Engineer: The target is the ketoreductase (KR) domain of reducing polyketide synthase 8 from Fusarium mangiferae.

Target sequence: TYLLLGLAGDFGISIALWMFDSGARHVVLASRNPVVLQPVVDHVAATHGATLRFMAIDICDEGSLSAAWAEIHTSMPPVGGIMNGAMLMRDQLFADQPWSDFSAVMGPKVRGTQNLVALLDREVAPEQLDFVVFFSSAVAVAGNGGQTAYGSSNWFMQGTASNMRQRGYPGCVVHIGGV

Starting minibinder: MSLFEKAFEKFLNASPSEWQDLMLEIYELLSEYLKEDYEKFLEEFKQFLKNSGPSEFTIEYDTKLLEKEGPSEYSVFLVLIEIFLAGIFKKRNQ

Predicted structure:
Amino acid sequence: TYLLLGLAGDFGISIALWMFDSGARHVVLASRNPVVLQPVVDHVAATHGATLRFMAIDICDEGSLSAAWAEIHTSMPPVGGIMNGAMLMRDQLFADQPWSDFSAVMGPKVRGTQNLVALLDREVAPEQLDFVVFFSSAVAVAGNGGQTAYGSSNWFMQGTASNMRQRGYPGCVVHIGGV
Amino acid sequence: MSLFEKAFEKFLNASPSEWQDLMLEIYELLSEYLKEDYEKFLEEFKQFLKNSGPSEFTIEYDTKLLEKEGPSEYSVFLVLIEIFLAGIFKKRNQ
């Protein structure tokens, strides 16, 4: 099973379709409030005999993450790859928010990423995962003068990926909008 | 070979320890190409997809999404991730 967190929109669907064409049989698209695209679910079932599942997961809520993890492993094959898009701001109008609100938005997303890493460290041997990809928009679409907060999010994600690699996980970070 | 085919070969031959630096390098190259000529970027990427094995349904969905997104950093990001996955899944199947 491949788990795409914070990617229950058109990006995640495109990625999942590519995964199904490459032989994947179970993909979970998760966000806090996913909108199920039943025609795509039906298409994948008909053409690949495969499962595209939408799940409501809040990685900032450790209970939500743990419950979803248990549900996946009860009803589907073990998770073999993860993409964490929780730090992406594609679907939010960040440019219209005050600087103080930006810090309040990013703090919980950092905590959610930490929750995910802690879960993997407890529950998943590194060799079980084909990849663990973290997405960052530290130089994000917002484009305002708050570069210090963006910079902090960037180095946090790089440090997280580096720490995971030192522990044997196939982790990496993709930075949107900059290095 | 197109930029996309070169990127695919690099991911196919890379170990996980190399992914971080490689993603950065390829992101910059894709971003420069996209800014230079987005229409040619899309045409060549579509050809890459046809040669790489995704179904027509996936290619059509991806192409429409990229056309809607336009010449933005998110288009570069989507293309980068799809090439990465192409390399990863190909290597896994060897």

Analyst: Every structure and binding effect here is computed, not measured.

Engineer: The first variant changes the binder from L to F at position 65 and R to K at position 92. L65 touches target D10 and F11, while R92 has a salt bridge to target D130 and a hydrogen bond to target Y2. What happens?

Analyst: Predicted binding is slightly improved, making this the best design so far. F65 keeps the same partners, and K92 keeps the salt bridge but not the hydrogen bond. An aromatic ring may suit target F11, though neither mutation is tested alone.

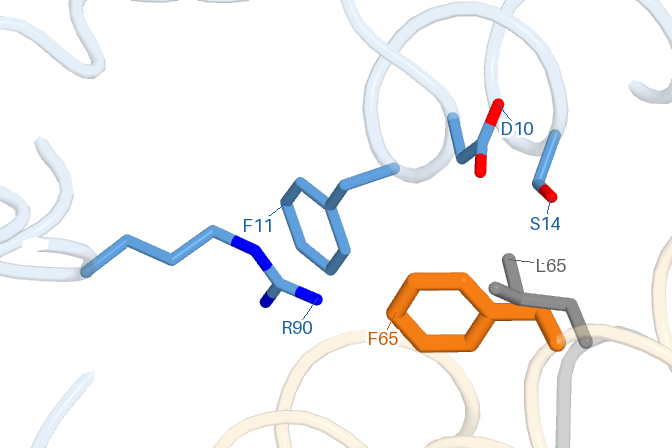
L to F at position 65 near target D10, F11 and R90, with the old side chain gray, the new one orange and target residues blue. Dashes in these pictures mark polar contacts in a single prediction; the text follows the consensus of the predictions, so the two can differ.

Engineer: What about F to S at position 89? The phenylalanine lies against target Y2, M19 and S22.

Analyst: That ranks worse and is dropped. Serine hydrogen-bonds to the backbone of target S22 but no longer reaches Y2 or M19. A small polar group probably cannot replace the ring's hydrophobic contact.

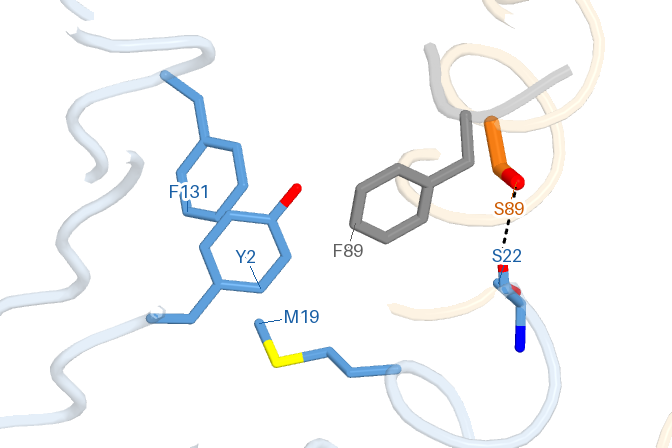
F to S at position 89, with target Y2, M19 and S22.

Engineer: And S to H at position 55 with F to N at position 57? S55 hydrogen-bonds to target D21 through both backbone and side chain, and F57 touches target L17 and H43.

Analyst: Predicted binding is unchanged, so neither is kept. H55 retains the backbone bond and reaches target T47. N57 leaves target L17 but hydrogen-bonds to H43. The gains and losses may cancel.

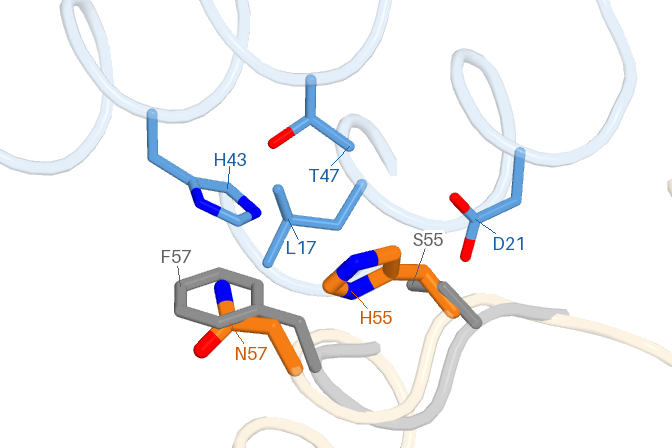
S to H at position 55 and F to N at position 57, with target L17, D21, H43 and T47.

Engineer: Binder W19 rests against target F131, P170 and C172. What does W to N at position 19 do?

Analyst: It is predicted to be harmless, but is not adopted. Asparagine only grazes target C172, so the tryptophan may contribute less than its size suggests.

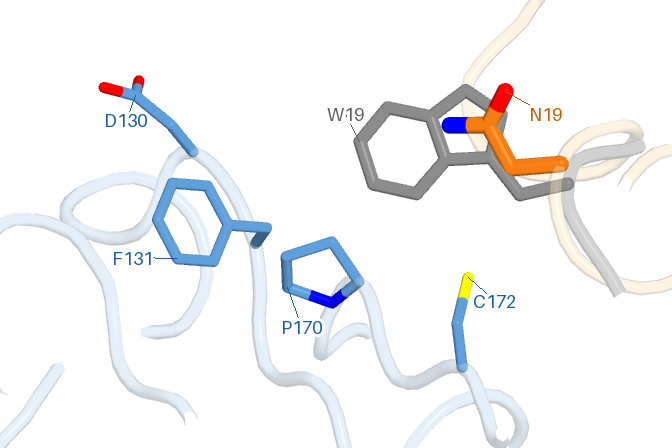
W to N at position 19, with target F131, P170 and C172.

Engineer: How about E to I at position 82? The glutamate lies against target W18, which also hydrogen-bonds to its backbone.

Analyst: The variant ranks about the same and is set aside. Isoleucine still touches target W18, which suggests this contact needs no charge.

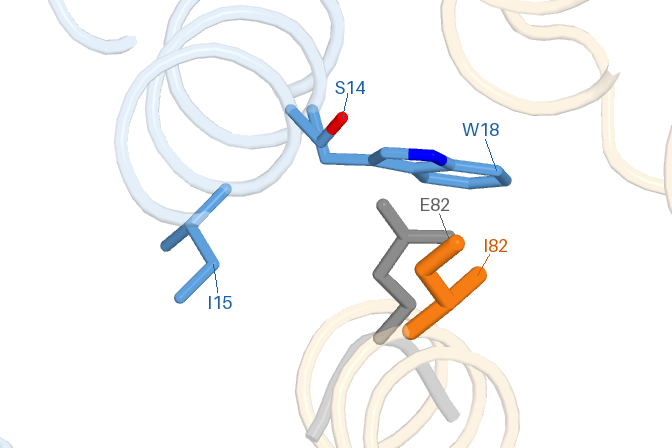
E to I at position 82, with target S14, I15 and W18.

Engineer: Take F to E at position 57 with F to M at position 77. F57 touches target L17 and H43, and F77 sits among target F11, L88, V174 and H175. How does that fare?

Analyst: It comes out level in the prediction, and the best design so far stands. E57 holds only target H43. M77 keeps target F11 and L88, exchanging the others for S137, A138 and I176. Methionine seems able to fill this largely hydrophobic site, though the pairing obscures each mutation's effect.

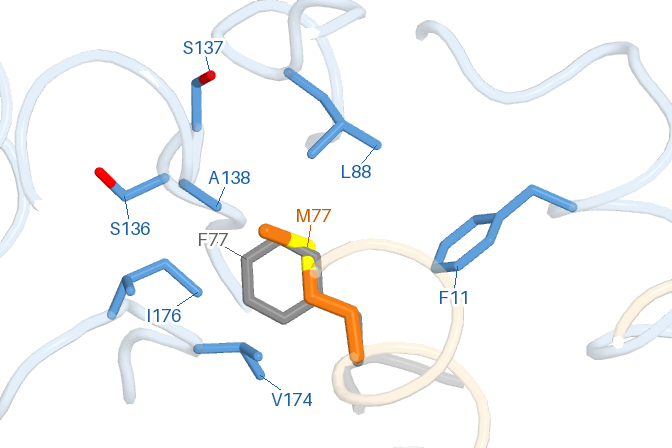
F to M at position 77, with target F11, L88, A138 and I176.

Engineer: What if S to N at position 52, P to A at position 54 and E to I at position 82 come together? All three old residues touch target W18, S52 only faintly, and P54 also meets target D21.

Analyst: Predicted affinity is slightly higher, and all three carry forward. Each new residue contacts target W18, so they may jointly fit its ring better. I82 alone makes no difference, which points to the other mutations or the combination.

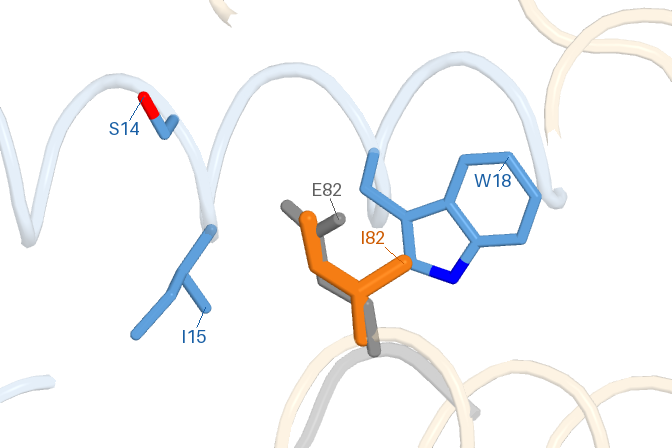
E to I at position 82, beside target S14, I15 and W18.

Engineer: On that design, what about F to E at position 57 alone? The ring still touches target L17 and H43.

Analyst: Predicted binding is unchanged, and F57 stays. Glutamate loses target L17 but hydrogen-bonds to H43, plausibly an even trade.

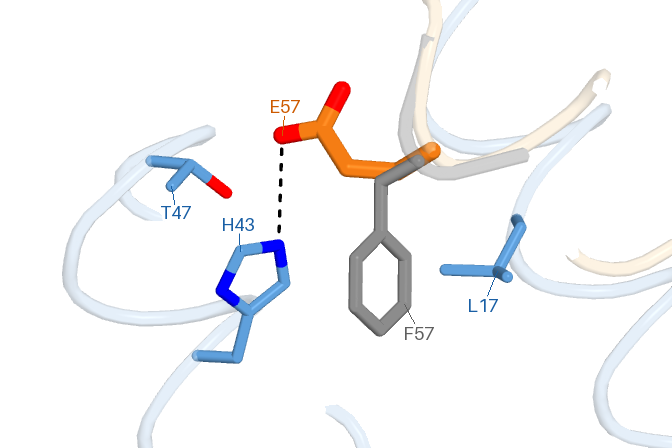
F to E at position 57, with target L17, H43 and T47.

Engineer: And I to M at position 81? The isoleucine nestles among target I15, M83, F135 and V174.

Analyst: That ranks about equal and is not kept. Methionine holds all those partners except target M83, so either hydrophobic side chain appears to serve.

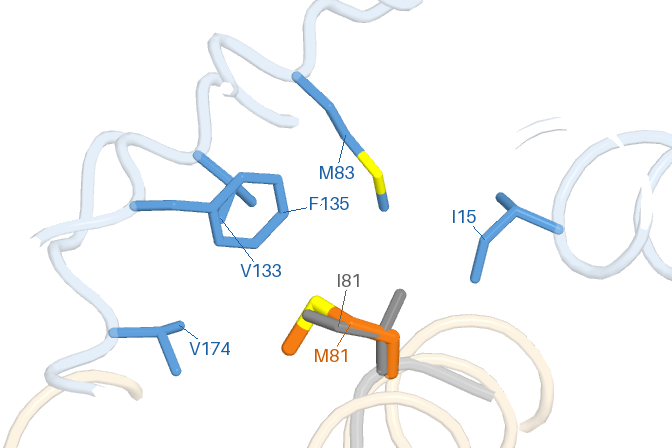
I to M at position 81, with target I15, M83, F135 and V174.

Engineer: What does F to M at position 77 do by itself? Here F77 contacts target F11, F135, V174 and I176.

Analyst: It comes out ahead in the prediction and becomes the best design so far. Methionine keeps those partners and adds target L88, perhaps because a flexible chain fits the site more closely. Yet it also reaches L88 in the earlier pairing with E57, which brings no gain, so the benefit seems to depend on the rest of the binder.

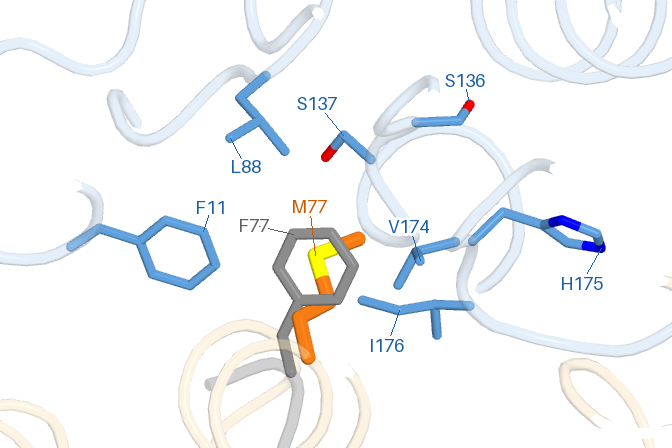
F to M at position 77, with target F11, L88, V174 and I176.

Engineer: How about L to D at position 24 with F to E at position 57? L24 touches target H175, and F57 touches target L17 and H43.

Analyst: The pair is predicted to be harmless, and is left out. D24 only brushes target H175, while E57 hydrogen-bonds to target H43 and H48. Those polar contacts may offset the lost hydrophobic ones.

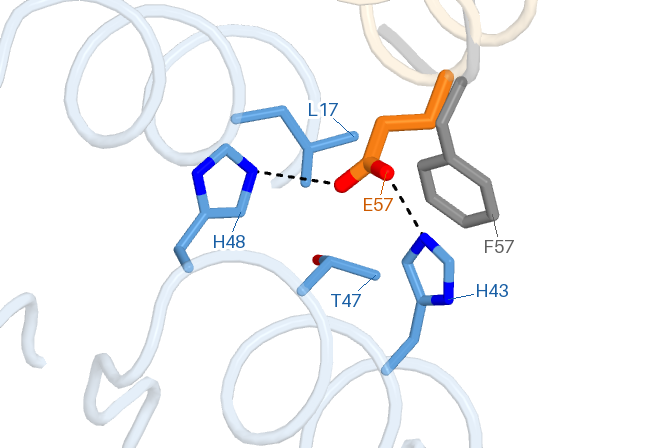
F to E at position 57, with target L17, H43 and H48.

Engineer: Consider Y to K at position 61 with F to E at position 89. Y61 hydrogen-bonds to target D10 and lies along I13 and L17. F89 covers target Y2, M19 and S22. What is the result?

Analyst: Predicted binding is reduced, so both are dropped. K61 keeps the tyrosine's neighbours and hydrogen-bonds to target S14 and the backbone of D10. E89 loses target M19 and scarcely reaches Y2 or S22. Losing the ring at 89 is a plausible cause, given the serine result, but this variant does not isolate it.

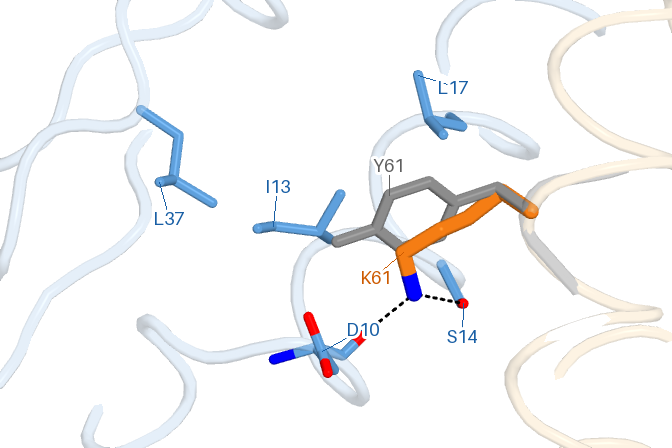
Y to K at position 61, with target D10, I13, S14 and L17.

Engineer: And L to D at position 24 with N to Q at position 52? L24 contacts target H175, and N52 now only skims target W18.

Analyst: Predicted affinity is about the same, and neither is adopted. D24 hydrogen-bonds to target H175 and touches G178, while Q52 lies against target W18. Position 24 seems to tolerate a polar contact in place of a hydrophobic one.

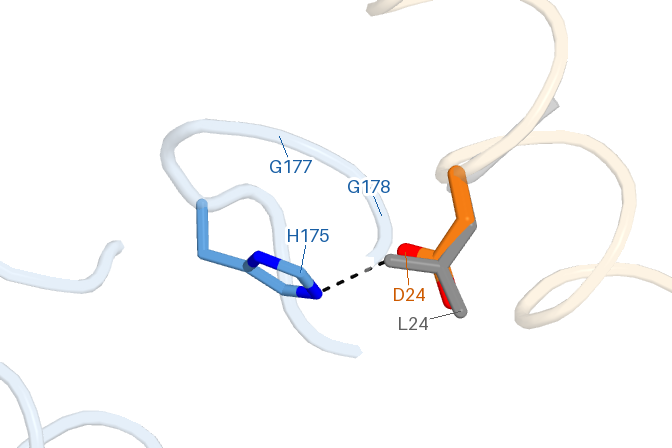
L to D at position 24, with target H175, G177 and G178.

Engineer: What about Y to S at position 61 with K to R at position 92? Y61 contacts target D10, I13 and L17. In this design K92 has both a salt bridge to target D130 and a hydrogen bond to Y2.

Analyst: The variant ranks level with the best design so far, which stays. R92 makes both of those bonds. S61 gives up the tyrosine's contacts for a hydrogen bond to target S14. The contacts do not readily explain why that costs so little.

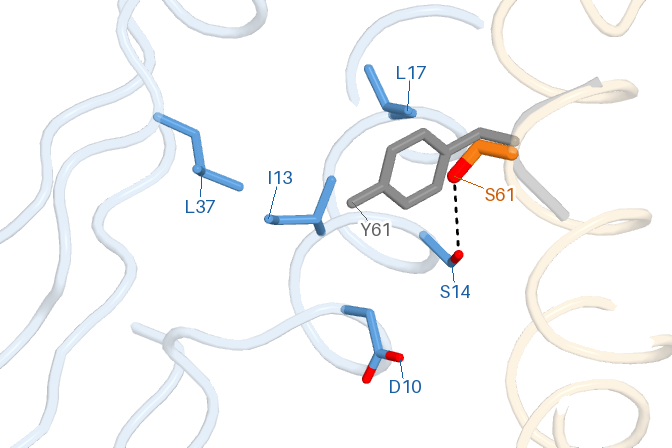
Y to S at position 61, with target D10, I13, S14 and L17.

Engineer: Binder D62 hydrogen-bonds to target S14. What happens with D to I at position 62?

Analyst: The mutation is predicted to be helpful and carries forward. Isoleucine rests against target S14 without the hydrogen bond. A likely reason is that burying aspartate's charge costs more than that bond repays.

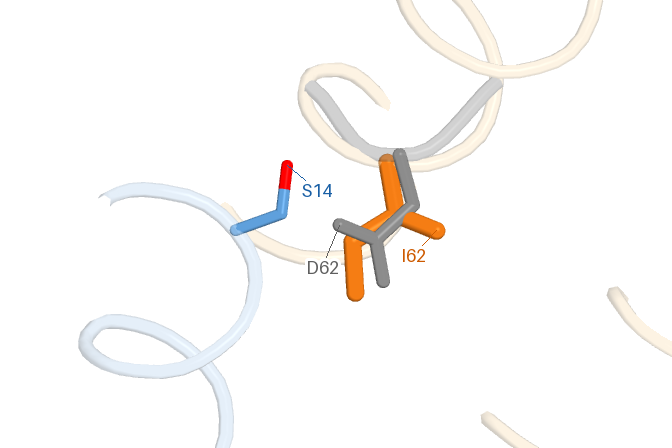
D to I at position 62, with target S14.

Engineer: And F to L at position 84? The ring sits against target F131 and V133.

Analyst: Predicted binding is unchanged, so F84 remains. Leucine makes only glancing contact with target V133 and C172. The ring may be dispensable, or a new hydrogen bond from binder Q20 to target R165 may compensate.

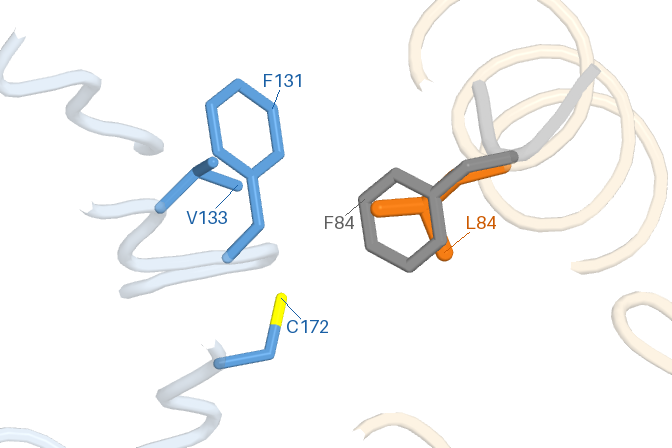
F to L at position 84, with target F131, V133 and C172.

Engineer: What about Q to I at position 20, I to N at position 62 and M to T at position 77 together? Q20 hydrogen-bonds to the backbone of target V173, I62 touches target S14, and M77 contacts target F11, L88, F135, V174 and I176.

Analyst: They come out even in the prediction and are not kept. I20 lies against target R165, C172 and V173. N62 hydrogen-bonds to the backbone of target S14, and T77 retains target F11, F135 and I176. Asparagine is uncharged, which fits the idea that shedding the charge matters at 62, though a gain at one position could hide a loss at another.

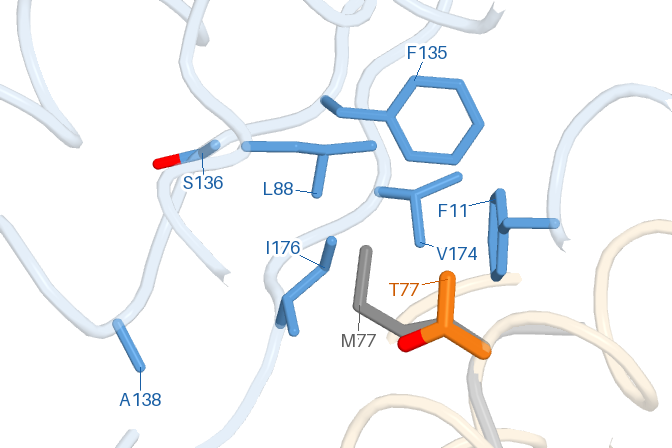
M to T at position 77, with target F11, L88, F135, V174 and I176.

Engineer: Which design is best overall?

Analyst: The one with S to N at position 52, P to A at position 54, D to I at position 62, L to F at position 65, F to M at position 77, E to I at position 82 and R to K at position 92. It ranks far better than the start, and its interface is predicted with confidence.

Final sequence: MSLFEKAFEKFLNASPSEWQDLMLEIYELLSEYLKEDYEKFLEEFKQFLKNNGASEFTIEYITKFLEKEGPSEYSVMLVLIIIFLAGIFKKKNQ

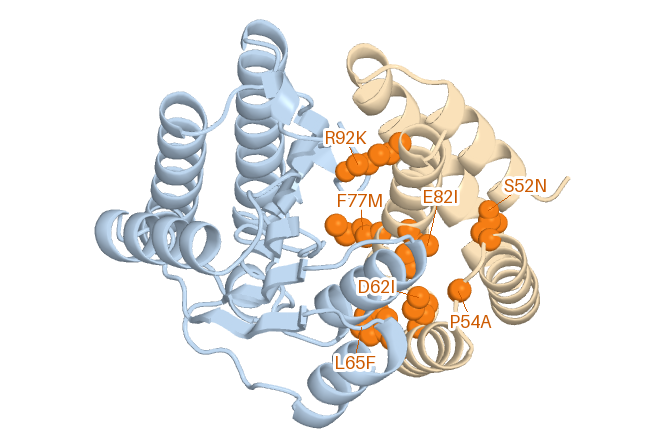
The final complex, with the target pale blue, the binder pale orange and side chains that differ from the start as orange spheres.

Engineer: What does this target want from a binder?

Analyst: The predictions favor a hydrophobic helix face. Binder M77 and I81 fill the surface around target F11, I15 and F135, while binder L85 and F89 cover target M19. Single mutations give the clearest preferences: a large hydrophobic ring at 89, flexible methionine at 77 in this background, and an uncharged residue such as isoleucine at 62. Support is weaker for F65, and for N52, A54 and I82 around target W18, because their slight gains come in groups.

Polar contacts border that face in the model: binder S55 and T58 with target D21, binder E69 with target R90, and lysine or arginine at 92 with target D130. Binder positions 19, 57, 81 and 84 tolerate the substitutions tried, as does 24 in paired mutations. The predictions argue against aspartate at 62 and against a small polar residue, or probably an acidic one, at 89. At both positions, hydrophobic contact ranks better than the hydrogen bond that aspartate or serine offers.